# Fitting a minibinder to a PLAT domain

The binder covers a loop-rich surface on its target, a PLAT domain-containing protein from Boreoeutheria. Exposed aromatic rings sit beside acidic side chains there, offering both nonpolar packing and charge pairing.

Target sequence: MPSYTVTVATGSQWFAGTDDYIYLSLVGSAGCSEKHLLDKPFYNDFERGAVDSYDVTVDEELGDIHLVKIEKRKYWLHDDWYLKYITLKTPSGDYVEFPCYRWITGEGEIVLRDGRVEPWLPLEYRCQMPQGFTPRYPV

Starting binder, a helical protein of 72 residues: DEDEEEKIKYKKMKKLMSEAVEFFKDIKKNGFSEEDLEDLKRFFRKLESMKLSSKMKSLAIEFLKILIEELQ

Predicted complex (target, then binder):
Amino acid sequence: MPSYTVTVATGSQWFAGTDDYIYLSLVGSAGCSEKHLLDKPFYNDFERGAVDSYDVTVDEELGDIHLVKIEKRKYWLHDDWYLKYITLKTPSGDYVEFPCYRWITGEGEIVLRDGRVEPWLPLEYRCQMPQGFTPRYPV
Amino acid sequence: DEDEEEKIKYKKMKKLMSEAVEFFKDIKKNGFSEEDLEDLKRFFRKLESMKLSSKMKSLAIEFLKILIEELQ
């Protein structure tokens, strides 16, 4: 079962942190993962300026990871979060960065692209996608 | 369960207010900027979203009065 080290960088701006529930899933060339709650016991996840690392084990090989999906579910109403980036350390030891650099407001799902990939990648894997949010990619 | 939820809200309110105190100290040291206004709006939005009890609302209001006075 492949394991990824997911590192989440919260902005250093005032009030950048969130107490909302943050779920992550990975979309690869060969598969996508289930949603994983990013939570550490006895720890304040996603504090302002924090760089938090999580071990995420997925059920199957995903191939090359092209997208990271982030779902923010309210614990508070309007607990905005400034997300700088997410990095993955793959099972092979490679690093992939998914930049964001924007405020995540309200509840919902956003999709982050691999920072090294110029065009939006074709969706070669069939995942259930929640309806509700415009893709973050400019046209 | 309601008591437990209120304790959690209180702890998170205290954490938010503690950050606000540091924010205000930074403004006094460095002066007020346009970016600080957006940060202040975000603070109020987070505070409002907590749906605080009447007691906790009174505490937050008193704290906000102090913050507003110190921003002058």

The binder's first two helices flank target W14 and F15. Helix 1 also reaches target D19, Y75 and W76, while helix 2 meets target L77 through D80 and the strand residue W103. Below, residues belong to the binder unless marked as the target's. All structures and effects on binding here are computed rather than measured.

Each mutant is built on, and compared with, the working design, meaning the best so far.

## 1. F23Y

Q: F23 in helix 1 rests against target W14 and F15. What happens when F23Y adds a hydroxyl to its ring?

A: The substitution is predicted to be harmless, but without a gain it is not kept. Tyrosine touches the same residues, probably because the ring is preserved.

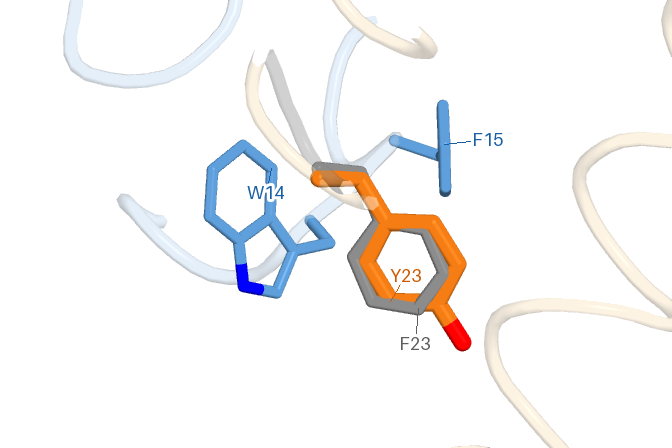
F23Y beside target W14 and F15, with the old side chain gray, the new one orange and target residues blue. Throughout, dashed lines are the polar contacts of just the one model drawn; the description keeps to bonds found in a majority of the models.

## 2. E48S

Q: E48 in helix 2 has no lasting contact with the target. Does E48S matter?

A: It is predicted to be helpful and enters the working design. Serine makes no steady contact either, so the contacts do not explain the gain.

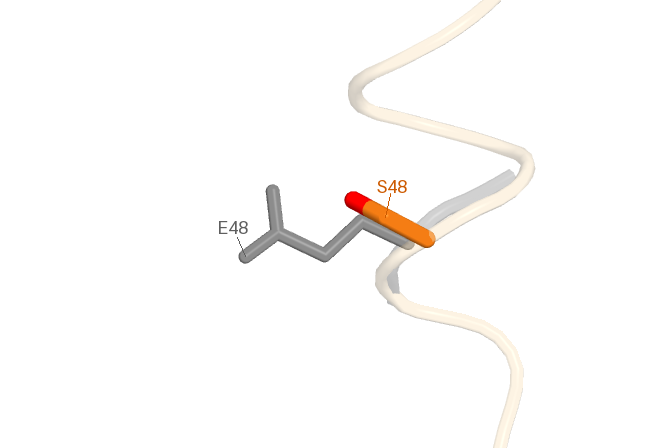
E48S, with no target residue near enough to draw.

## 3. M13F

Q: M13 in helix 1 also lacks a steady target partner. What does M13F do?

A: The prediction is neutral, and M13 stays. The new ring finds no partner, which may be why it adds nothing.

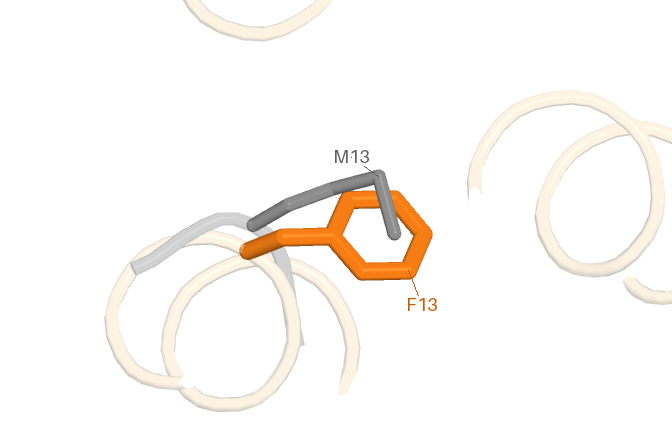
M13F, with no target residue within drawing range.

## 4. R45Y

Q: R45 in helix 2 grazes target H78 and D80. How does R45Y, trading charge for a ring, fare?

A: It is predicted to be harmless and is set aside. Tyrosine settles against target H78, apparently a contact worth about as much as the arginine's.

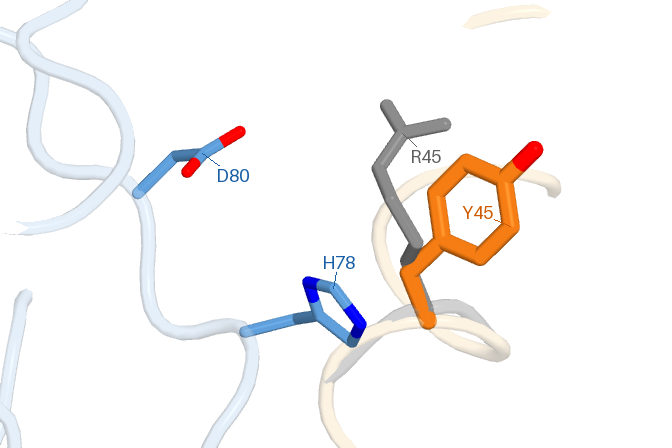
R45Y near target H78 and D80.

## 5. K9S/D39N/R42L

Q: K9 in helix 1 touches target W76. In helix 2, D39 meets target W14 and F15, while R42 lies against target F15 and W103 and forms a salt bridge with target D80. What follows from K9S/D39N/R42L?

A: The combination is predicted to be harmful and is dropped. S9 loses its contact, N39 keeps its neighbors, and L42 touches the arginine's partners without a salt bridge. Elsewhere, I8 gains packing with target Y75, and K46 with target D79. Removing positive charges near an acidic surface may be costly, but no substitution is isolated.

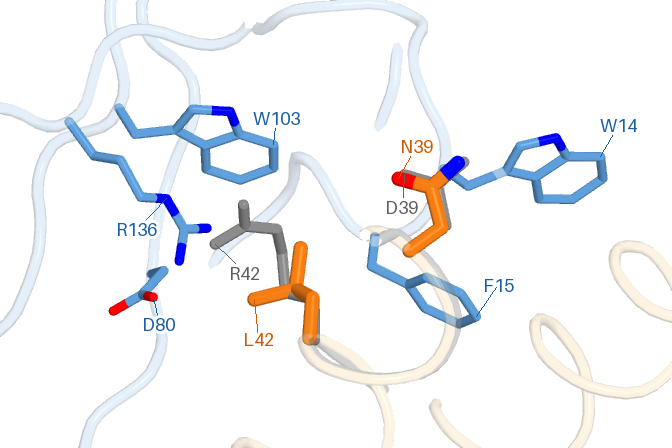
R42L and D39N with target W14, F15, D80, W103 and R136.

## 6. D26N

Q: D26 in helix 1 leans on target W14. What if D26N removes its charge?

A: Predicted binding is essentially unchanged, so D26 remains. Asparagine keeps the contact, suggesting that it does not depend on charge.

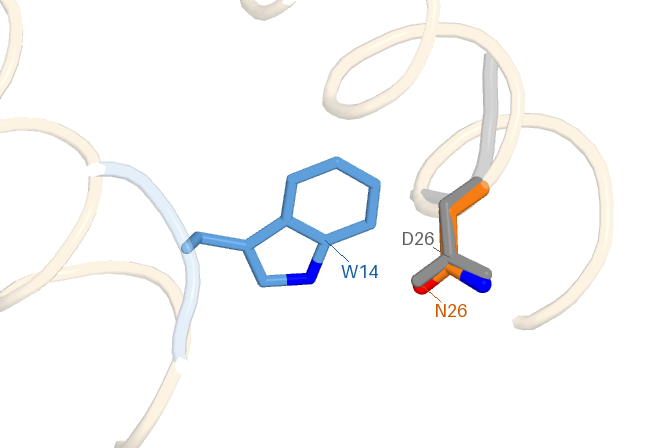
D26N next to target W14.

## 7. E22D

Q: E22 in helix 1 touches target W14 and pairs with the charge of target R48. What does shortening it through E22D do?

A: This is predicted to be harmless, though it is not adopted. Aspartate still reaches target W14 but loses the salt bridge, which therefore seems to contribute little.

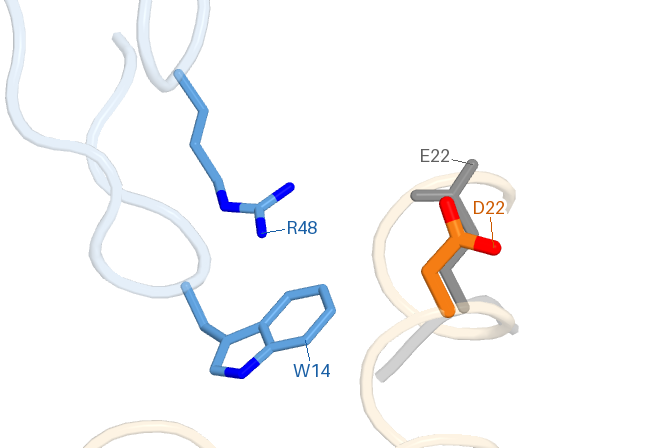
E22D with target W14 and R48.

## 8. K15F/R42F/M50Y

Q: K15 in helix 1 brushes target N44 and E47, R42 engages target F15, D80 and W103, and the loop residue M50 touches target W76. How does the aromatic trio K15F/R42F/M50Y fare?

A: It is predicted to be very harmful and is discarded. The binder's F15 has no steady partner, and Y50 shifts to target L77. F42 meets target D80, W103 and T105, giving up target F15 and the salt bridge, while K46 gains packing with target D80. Lost charge or awkward bulk could be responsible, but the substitutions cannot be judged separately.

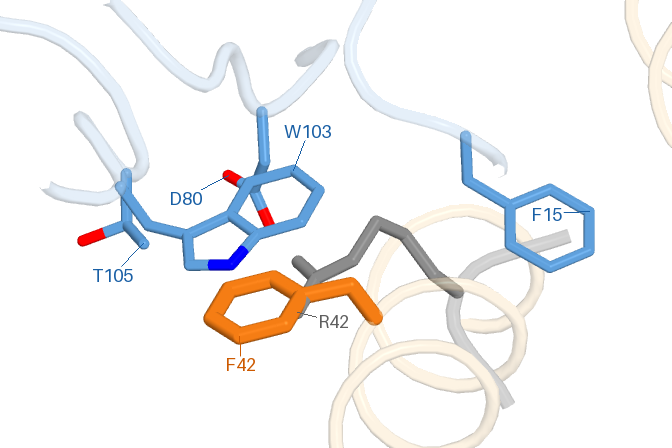
R42F among target F15, D80, W103 and T105.

## 9. A20P

Q: A20 in helix 1 sits against target F15. What comes of A20P?

A: Although proline often strains helices, it is predicted to be harmless here, and A20 stays. P20 still touches target F15, but L16, R42 and K46 lose interactions with that residue. New packing, by K46 against target L77 and D79 and by M50 against target L77, may compensate.

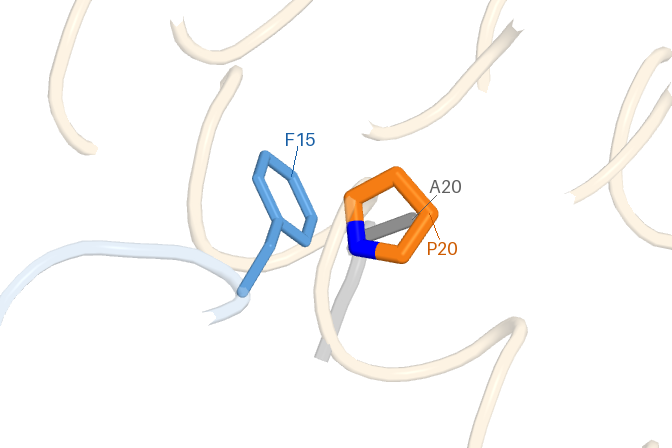
A20P beside target F15.

## 10. F23G

Q: F23G removes the side chain that lies against target W14 and F15. How does the design respond?

A: The predicted effect is severely harmful, so F23 is retained. The mutant cannot be placed reliably on the target, leaving its contacts unknown. Losing the ring probably removes important packing, and glycine may also loosen the helix.

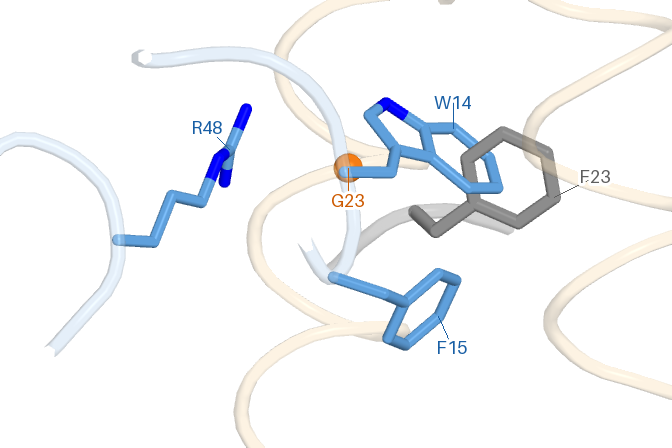
F23G with target W14, F15 and R48.

## 11. K15T/D39V/R42M

Q: K15 skims target N44 and E47, D39 adjoins target W14 and F15, and R42 contacts target F15, D80 and W103. What does K15T/D39V/R42M bring?

A: The set is predicted to be neutral and is not carried forward. T15 has no stable contact, V39 keeps both rings, and M42 touches target D80 and W103 without a salt bridge. That bridge thus seems dispensable here, perhaps offset by new packing of E5, E19 and R45 against target Y75, R48 and D80, respectively.

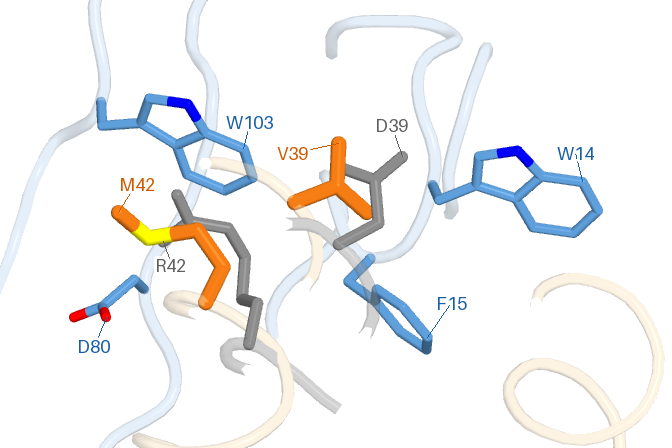
R42M and D39V near target W14, F15, D80 and W103.

## 12. D39G

Q: D39G strips away another side chain adjoining target W14 and F15, this time in helix 2. What is the result?

A: The substitution is predicted to be helpful and joins the working design. G39 only grazes the rings. E5 and K9 gain contact with target Y75, and E19 with target R48, while R42 leaves target F15 and K46 loses hydrogen bonds to the backbone of target F15 and D80. Freeing space may let the binder settle differently.

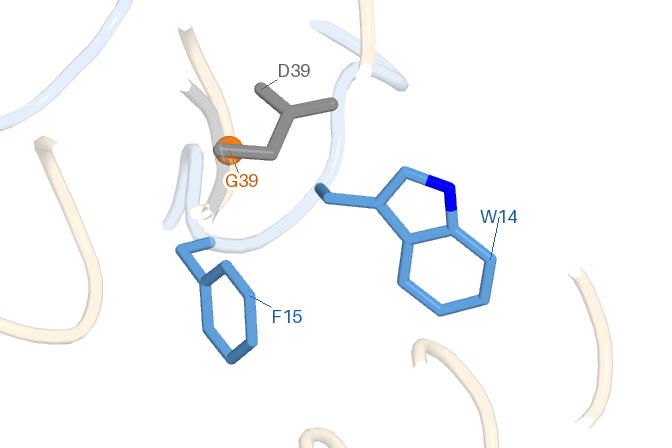
D39G beside target W14 and F15.

## 13. E19D

Q: E19 in helix 1 lies against target W14, F15 and R48, with a hydrogen bond to the backbone of target F15 and a salt bridge to target R48. Does shortening it with E19D matter?

A: It is predicted to be harmless, and the working design is unchanged. The binder's D19 barely reaches the rings, and K15 loses a salt bridge to target E47. The contacts do not explain why these losses cost so little.

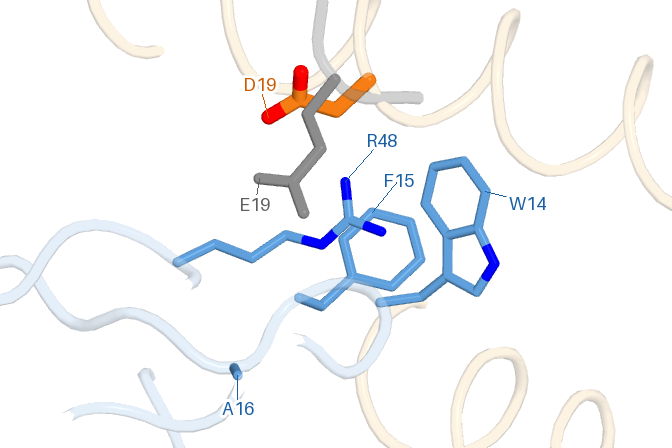
E19D with target W14, F15, A16 and R48.

## 14. E19D/M50I/A60F

Q: E19 engages target W14, F15 and R48, M50 now rests on target L77, and A60 in helix 3 has no steady target contact. What about E19D/M50I/A60F?

A: Together they are predicted to be helpful, and all three are kept. The binder's D19 again skims the rings, I50 stays on target L77, and F60 finds no target partner. Since E19D alone is neutral, the gain probably involves M50I, A60F or their combined action with it, although the contacts reveal no cause.

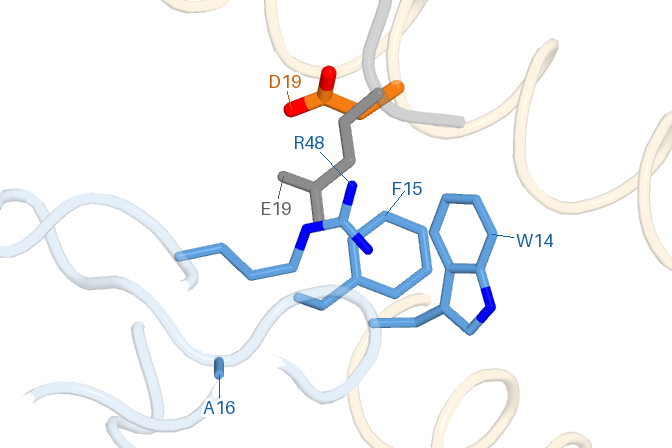
E19D in the triple mutant, with target W14, F15, A16 and R48.

## 15. F23M

Q: F23 still meets target W14 and F15. How does F23M, a flexible nonpolar replacement, compare?

A: Methionine is predicted to be harmful, so F23 stays. M23 touches the same residues, while R42 gains contact with target F15 and K46 with target L77. A flat, rigid ring probably fits this aromatic pair better than a flexible chain.

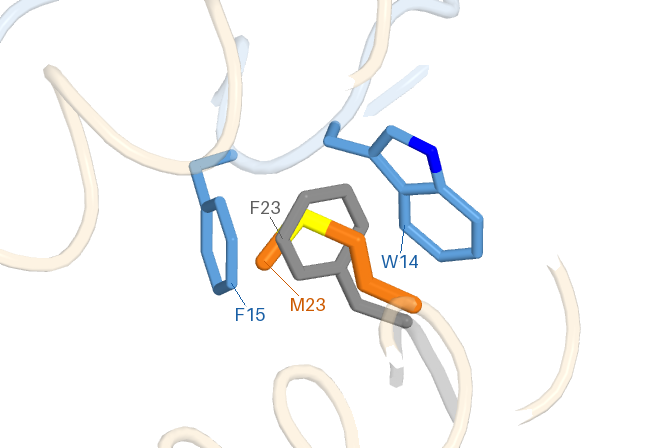
F23M against target W14 and F15.

## 16. D19M

Q: The binder's D19 makes only glancing contact with target W14 and F15. What does the longer side chain of D19M offer?

A: The predicted effect is neutral, and the substitution is not kept. M19 lies against both rings, and K15 regains its salt bridge to target E47. With glutamate, aspartate and methionine performing alike, close contact here seems optional.

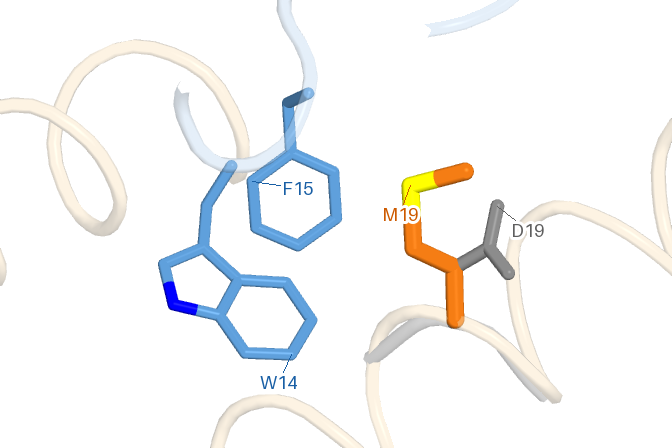
D19M near target W14 and F15.

## The resulting design

The best design carries E19D/D39G/E48S/M50I/A60F and is predicted to bind far better than the start, with a confidently modelled interface.

Final sequence: DEDEEEKIKYKKMKKLMSDAVEFFKDIKKNGFSEEDLEGLKRFFRKLSSIKLSSKMKSLFIEFLKILIEELQ

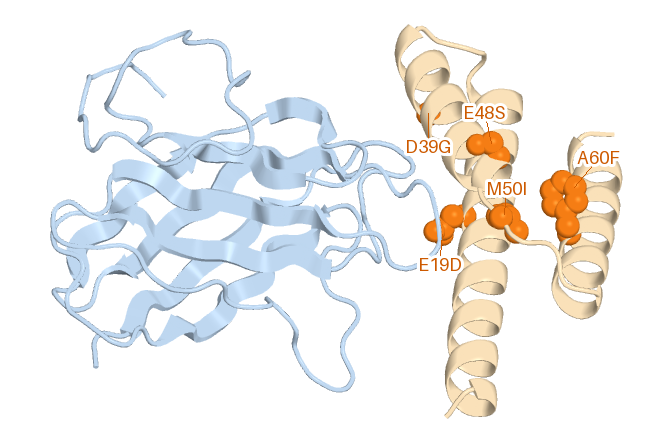
The final complex, with the target pale blue, the binder pale orange and side chains that differ from the start as orange spheres.

## What this target wants

The predictions favor an aromatic ring at binder position 23, against target W14 and F15. Phenylalanine and tyrosine both serve, with L16, E22, D26 and F43 completing the modelled packing. Nearby, glycine is preferred to aspartate at 39, whereas 19, 22 and 26 tolerate the replacements tried.

In the final model, positive side chains meet the acidic loops: K12 pairs with target D19, K46 with target D79, and R42 and R45 with target D80. These lysines are untested, and each arginine is replaceable in at least one mutant. K9 covers target Y75 and W76, S49 and I50 cover target L77, and E38 hydrogen-bonds to target W103. The predictions also favor serine at 48, and I50 and F60 introduced alongside binder D19, for reasons the contacts leave open.

They argue against glycine or methionine at 23, and against the combinations K9S/D39N/R42L and K15F/R42F/M50Y.